Side-chain swaps in a minibinder against an MT0933-like antitoxin

The target was an MT0933-like antitoxin protein from Streptomycetaceae, or possibly one domain of it. Its binding site was almost entirely helical, an extended surface of small and aliphatic side chains interspersed with many lysines and arginines.

Target sequence: MSLKDTLKAKAEHARARAGAKAGDFMEQHGEAIGTRLDKVARTVDEKTKHKYSGKIHKGVDKTKDAMEHLKDGGSKETP

Starting binder, a 90-residue minibinder with four helices: SSKVTAAILLLAAMFIIIELIDALDKGEMSKKDAAKALEGIKKMSDNPEAKKAINKLVKYVKKYVKDRNAARKEIARTFDDMEDTIAKLL

The predicted pose of the binder on its target:
């Protein structure tokens, strides 16, 4: 099993565990955290002169997907 | 709130590192550019716990950048430590 595959499994486990603990906080603060994640993506992307924007944003997008799951952690929303 | 933000930034660091390792393994990112990305990752959080974890991760990934046979177990263990730190911050 490659290092990448090992790390993906661990990151997914960490995401799931975080989701179980943070749902209410993410409902109240997710927009501000999302803004901070976008700033992080820009910082890393600028360091690499935007040559790897897609890869950097993919990592951030996986984090944002986790945050959306956290926001729905006690989900009662209806359309 | 600043703790929850730090925890989410640690999670982001994990996913960004996975993408960097994938790009390095495929020959899609130079060693020099990987080092630059790692310097950006070191600046993600001012929270002391998150900063310590990120600096440790970056240290071992720099070794992996130089030598793909180096630091593999250390990076994996650091991910386990980061998961625990995320849970502590939440």
């Amino acid at each position: 099993m490659s290092l990448k595959d090992t790390l993906k499994a661990k990151a997914e486990h960490a995401r799931a565990r975080a989701g179980a603990k943070a749902g209410d906080f993410m409902e109240q603060h997710g927009e501000a955290i999302g803004t901070r994640l976008d700033k992080v993506a820009r910082t890393v992307d600028e360091k690499t002169k935007h040559k790897y924007s897609g890869k950097i944003h993919k990592g951030v997008d996986k984090t944002k997907d986790a945050m959306e799951h956290l926001k729905d952690g006690g989900s009662k929303e209806t359309p | 709130s600043s703790k929850v933000t730090a925890a989410i930034l640690l999670l982001a660091a994990m996913f960004i590192i996975i993408e960097l390792i994938d790009a390095l393994d495929k020959g899609e990112m130079s060693k020099k550019d990987a080092a630059k990305a790692l310097e950006g990752i070191k600046k993600m959080s001012d929270n002391p716990e998150a900063k310590k974890a990120i600096n440790k991760l970056v240290k071992y990934v720099k070794k992996y950048v130089k030598d793909r046979n180096a630091a593999r177990k250390e990076i994996a263990r650091t991910f386990d430590d980061m998961e625990d730190t995320i849970a502590k911050l939440l």

All structures and binding effects described here were computed, and none was measured. Each variant was made from the template, meaning the best design so far, and compared with it.

1. The first variant combined F15T in binder helix 1 with A87W in helix 4. F15 had rested against target A11, G59 and K62, while A87 had touched target R17 and made a backbone hydrogen bond to K21. Predicted affinity was about the same, and the template stayed. T15 hydrogen-bonded to target T63 and the backbone of G59, and W87 added packing against K21. The new contacts may have made up for the lost ring, though the two swaps could not be judged separately.

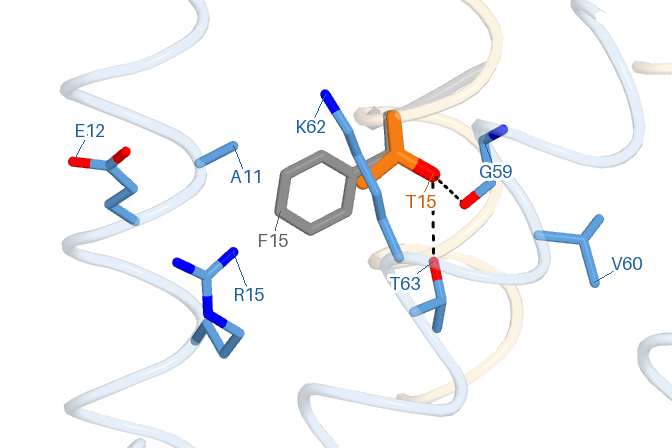
F15T among target A11, G59, K62 and T63, with the old side chain gray, the new one orange and target residues blue. Dashes in these pictures mark polar contacts in a single prediction; some don't hold up in repeat predictions, and the text doesn't count them.

2. L11A and A37G shortened two binder side chains. L11 had lain against target A14 and R15, whereas A37 in helix 2 had only grazed target V44 and T48. The modelled interface deteriorated, and neither swap was kept. A11 of the binder merely brushed target T63 and M67, and G37 remained marginal. Lost leucine packing was a plausible cause, but glycine also tends to destabilize helices.

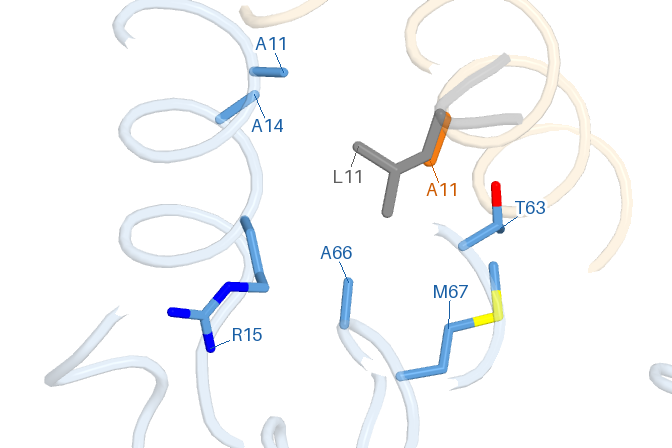
L11A beside target A14, R15, T63 and M67.

3. Two swaps in helix 1 came next, L9Y and I21V. L9 had contacted target R36, and I21 had contacted target L3. Predicted affinity hardly moved, so the template was retained. Y9 reached target L37 and V40 as well as R36, and V21 touched L3 and K4, but the salt bridge from binder E19 to target K62 disappeared. Touching more residues did not in itself make a better design.

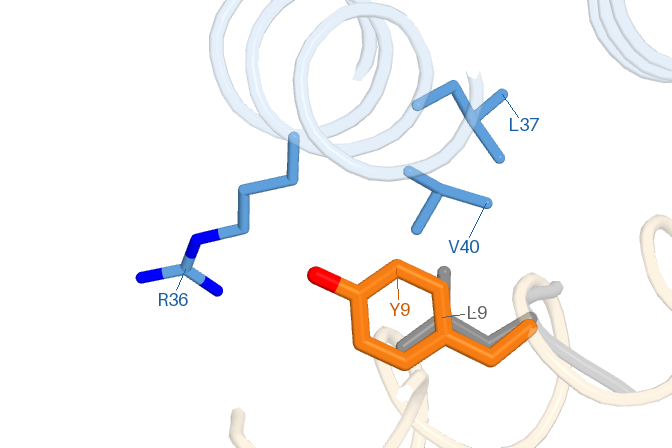
L9Y next to target R36, L37 and V40.

4. F79R put a positive charge in helix 4, where the phenylalanine had leaned on target L7 and K10. The modelled interface was neither better nor worse, and the swap was dropped. R79 scarcely reached target K10, while helix 1 contacts shifted, with binder L11 meeting target A11 and M14 meeting K10. This adjustment may have compensated for the missing ring.

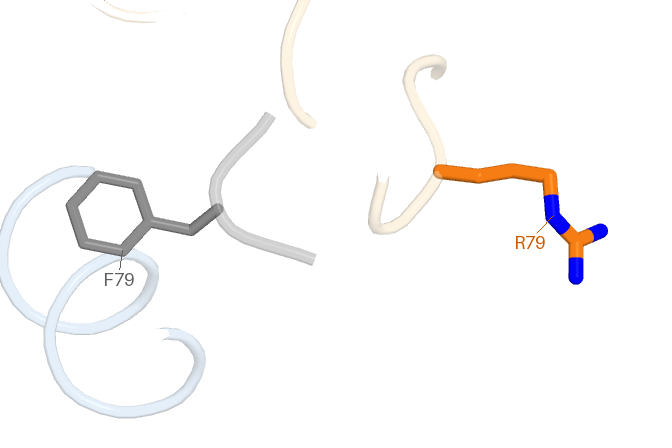
F79R, with the old binder laid onto the new pose and no target residue near enough to draw.

5. D33M in helix 2 was paired with F79W. D33 had formed a salt bridge with target K51 and a hydrogen bond to Y52, and F79 had touched target L7 and K10. Predicted affinity was lower, and the template stood. M33 spread over target T48, K49, K51 and Y52 without either polar bond. W79 kept the old contacts and added target A11 and a hydrogen bond to the L7 backbone. Losing the aspartate's bonds seemed the likelier cost, although a penalty from the larger ring could not be excluded.

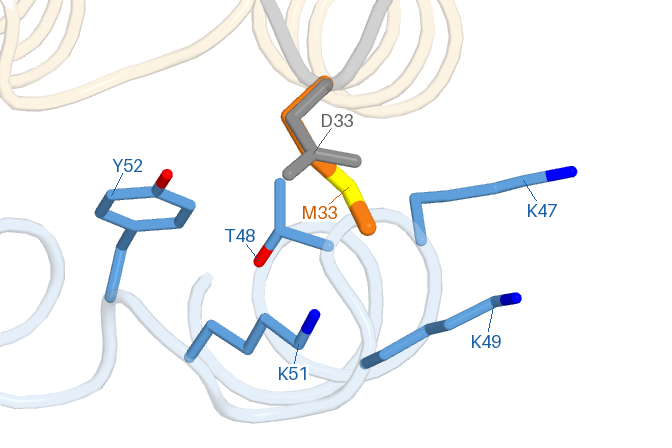
D33M near target T48, K49, K51 and Y52.

6. This variant carried I18Y and E83H. I18 had sat against target L7 and K8, and E83 had touched target A14, hydrogen-bonded to H13 and formed a salt bridge with R17. Little changed in predicted affinity, and neither swap was adopted. Y18 additionally reached target K4, and H83 still touched H13 and A14, but target R17 lost its salt bridges to binder positions 83 and 84. Either those bridges contributed little or the tyrosine offset their loss.

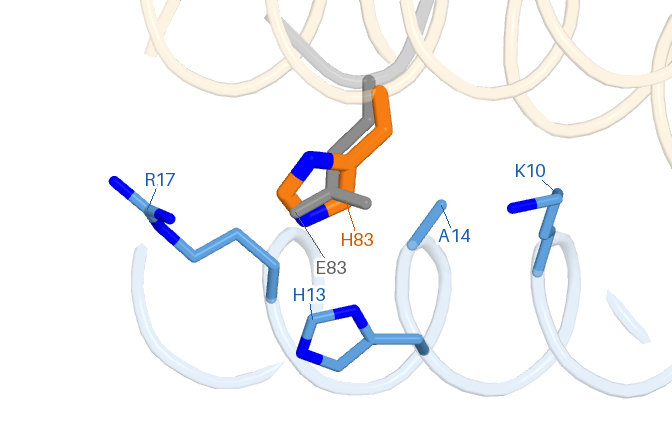
E83H facing target K10, H13, A14 and R17.

7. K36Y replaced a helix 2 lysine that had made only glancing contact with target K47 and T48. The modelled interface held level, leaving the template as it was. Y36 settled against K47, and binder K43 no longer lay close to that like charge. The bridge from binder E19 to target K62 was lost, so small gains and losses may have cancelled.

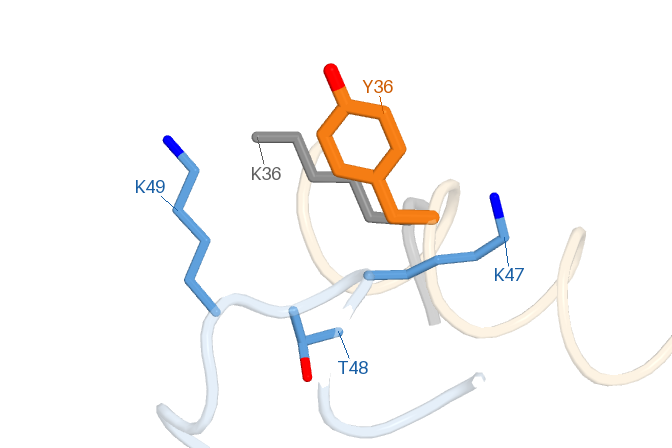
K36Y alongside target K47, T48 and K49.

8. In the loop after helix 1, E28V replaced a glutamate that had formed a salt bridge with target K55. Predicted affinity stayed about where it was, and the swap was not kept. V28 made a backbone hydrogen bond to target Y52 instead. The salt bridge thus appeared replaceable, as charge pairs often are when water competes for them.

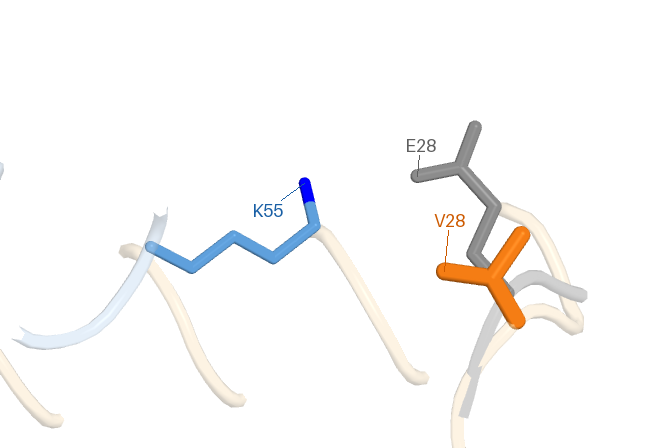
E28V beside target K55.

9. L11E and D33R altered two charges. L11 had packed against target A14 and R15, and D33 had bonded to target K51 and Y52. The result was lower predicted affinity, and both swaps were discarded. E11 only skimmed the target, while R33 lay along target T48, K49, K51 and Y52, bringing its positive charge close to K51. Repulsion there and lost hydrophobic packing at position 11 could both have contributed.

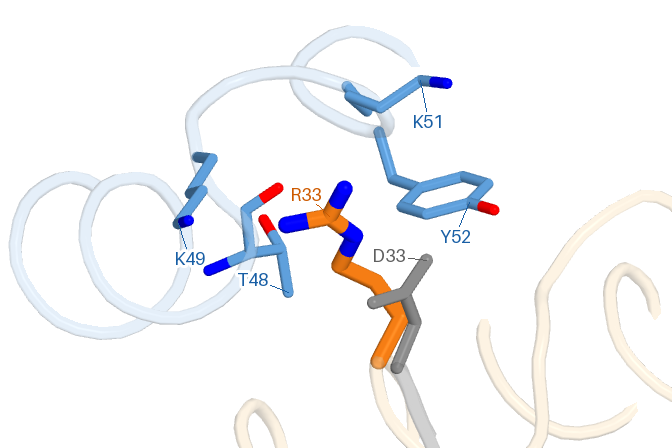
D33R with target T48, K49, K51 and Y52.

10. A76E lengthened a helix 4 residue that had touched target K10. It made no appreciable difference to the modelled interface and was left out. E76 contacted target L3, T6 and K10 but formed no salt bridge, a reminder that neighbouring opposite charges need not pair.

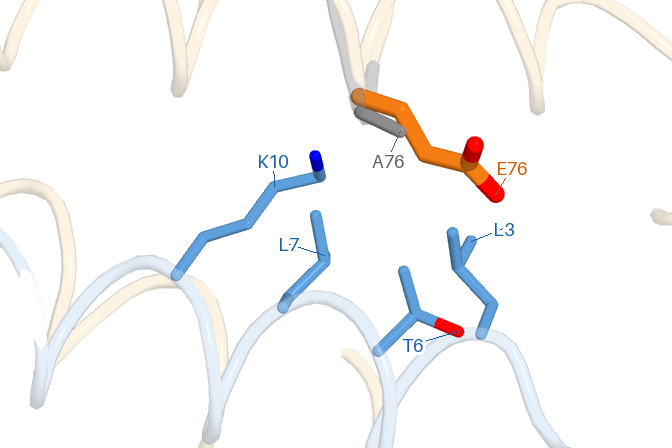
A76E among target L3, T6, L7 and K10.

11. D33T came with I75K in helix 4. D33 had engaged target K51 and Y52, and I75 had rested on target L7. The modelled interface deteriorated, so the template remained. T33 touched target T48 and Y52 without the polar bonds, and K75 met L3 and T6 instead of L7. All three variants lacking D33 had now fared worse, which suggested that its bonds mattered, though each carried a second swap.

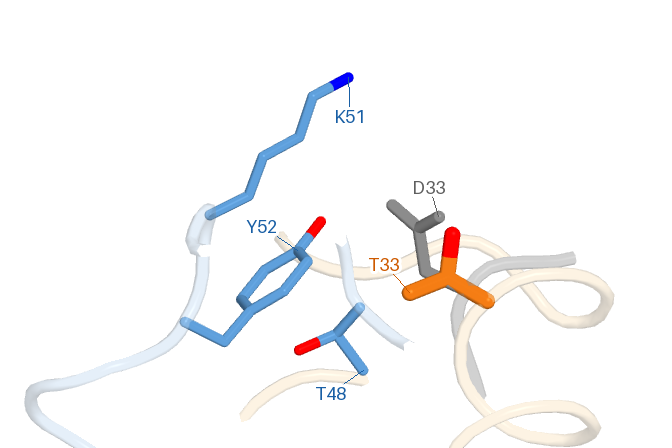
D33T near target T48, K51 and Y52.

12. I8V took one carbon from a helix 1 side chain nestled among target M26, I33, L37 and M67. Predicted affinity was essentially unchanged, and isoleucine stayed. V8 lost M26 but held the other three, apparently enough to serve this hydrophobic patch.

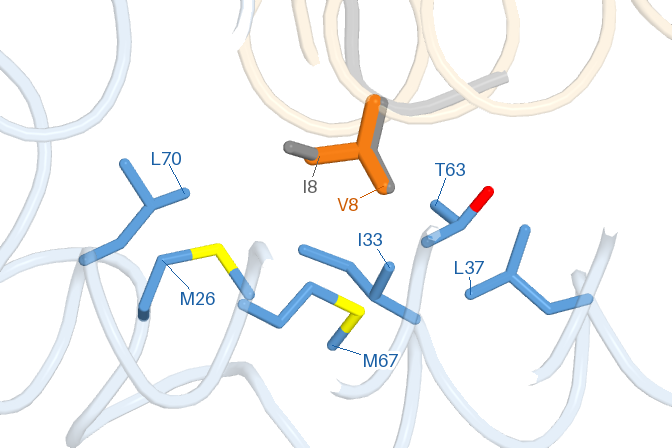
I8V amid target M26, I33, L37 and M67.

13. E28W and G40Y placed aromatic rings in the binder's loop and helix 2. E28 had paired with target K55, while G40 had hardly reached target T43, V44 and K47. Predicted affinity was far higher, and this variant became the template. W28 lay against target Y52 and K55, and Y40 against T43 and K47. Helix 1 also changed partners: binder I8 traded target L37 and M67 for F25, and L11 gained M67 and L70. Rings can cover the hydrocarbon stretch of a lysine, which may explain why they suited this surface. Valine at 28 had brought no gain, so removing the charge alone probably did not suffice, but neither ring was tested by itself.

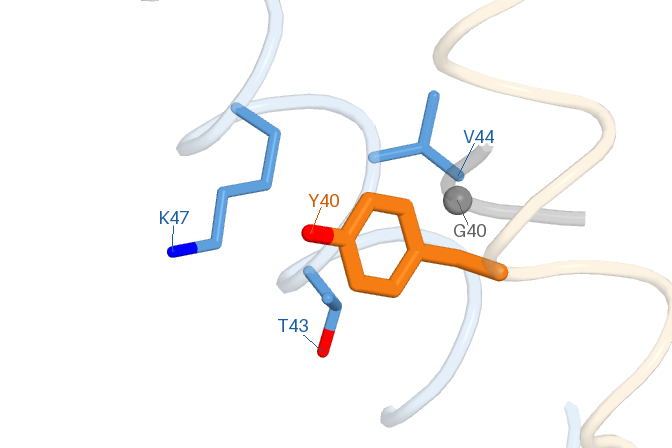
G40Y opposite target T43, V44 and K47.

14. V4Y and W28Y were made on the new template. V4 had touched target F25, and W28 had spanned target Y52 and K55. The modelled interface deteriorated sharply, and the pair was rejected. Y4 still met F25, but Y28 kept only K55, and binder A37 lost target V44. The smaller ring may have been unable to span both partners, although extra bulk at position 4 could also have hurt.

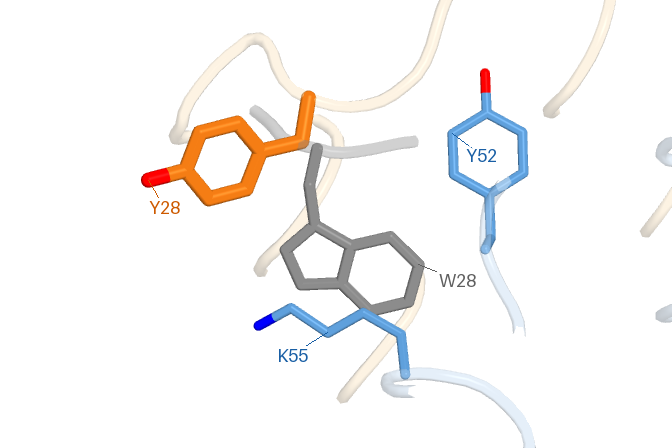
W28Y beside target Y52 and K55.

15. L90A trimmed the binder's last residue, which had contacted target A18, K21 and A22. The modelled interface improved, and the swap joined W28 and Y40 in the template. A90 touched only A18, while binder V4 gained target K21 and I86 gained A18. A few contacts elsewhere were lost, including the bridge from binder E19 to target K62. The smaller end residue probably let neighbouring parts of the binder settle closer.

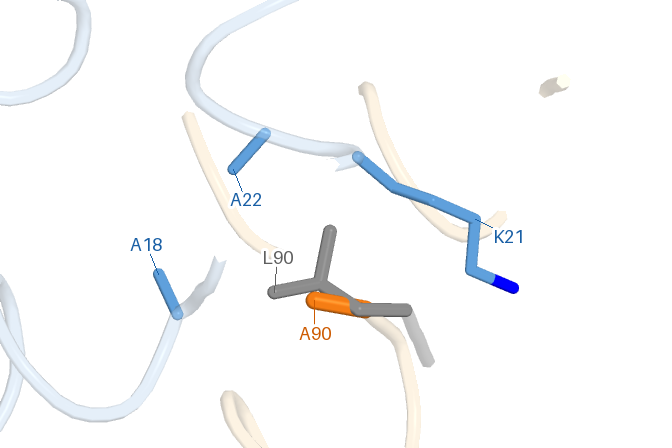
L90A next to target A18, K21 and A22.

16. I21V was combined with K43N in helix 2. In this template I21 had only brushed target L3 and L7, and K43 had no consistent partner. Predicted affinity remained similar, and the template was unchanged. V21 packed against target L3 and K4, and N43 made a backbone hydrogen bond to R36. As in variant 3, valine at 21 seemed tolerated without offering an advantage.

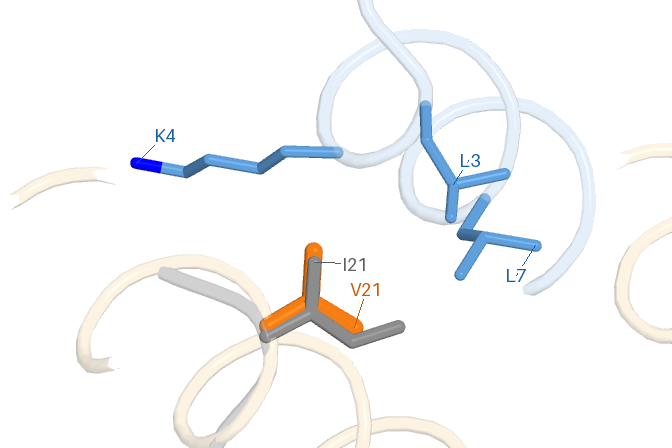
I21V near target L3, K4 and L7.

17. A12W in helix 1 accompanied M44Q in the loop after helix 2. A12 had touched target M67, and M44 had made a backbone hydrogen bond to target R36. Predicted affinity was far lower, and neither swap was kept. W12 met target L37, V40 and T63, while Q44 touched V40 and lacked the hydrogen bond. Binder V4 lost target K21, and I8 lost A22 and F25. The tryptophan may have wedged the start of helix 1 away from the target, though the share due to M44Q was unknown.

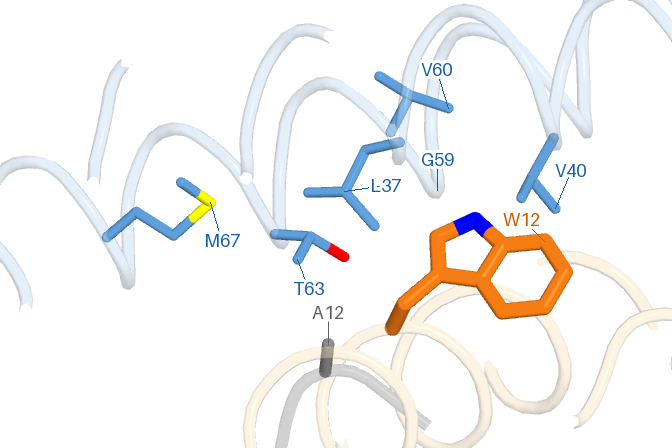
A12W among target L37, V40, T63 and M67.

The best design was variant 15, which carried E28W, G40Y and L90A. Its predicted affinity was far higher than that of the starting binder, and its interface was modelled with confidence.

Final sequence: SSKVTAAILLLAAMFIIIELIDALDKGWMSKKDAAKALEYIKKMSDNPEAKKAINKLVKYVKKYVKDRNAARKEIARTFDDMEDTIAKLA

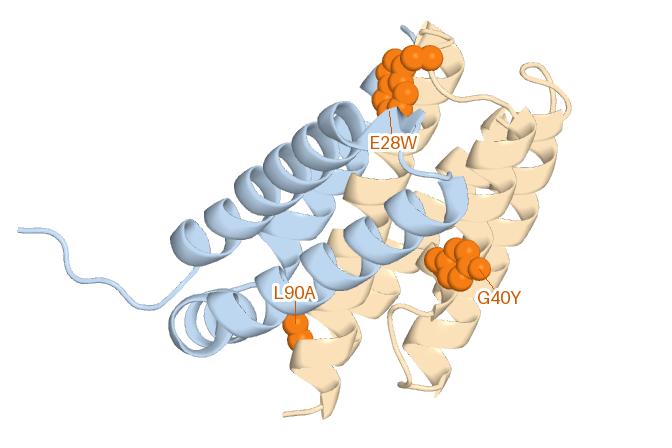
The final complex, with the target pale blue, the binder pale orange and the side chains changed by E28W, G40Y and L90A as orange spheres.

The predictions favored a hydrophobic face on binder helix 1, with I8 against target F25, M26 and I33, L11 against A14, R15, M67 and L70, and a small A12 beside M67. Along the target's lysine-rich stretch they favored tryptophan at binder position 28 over Y52 and K55, together with tyrosine at 40 over T43 and K47, and aspartate at 33 bonded to K51 and Y52. At binder position 90, alanine was preferred to leucine, the only gain traced to a single swap. Helix 4 added packing on target L7 and salt bridges to K10 and R17, though variants with F79R or E83H held level.

The changes to avoid, all inferred from paired swaps, were replacing binder D33, shrinking or charging L11, exchanging W28 for tyrosine and putting a bulky residue at 12. Their companions, V4Y, A37G, M44Q, I75K and F79W, also remained suspect. Overall, the predictions favored large rings where the target offered uncovered surface, and small side chains where the two chains already lay close.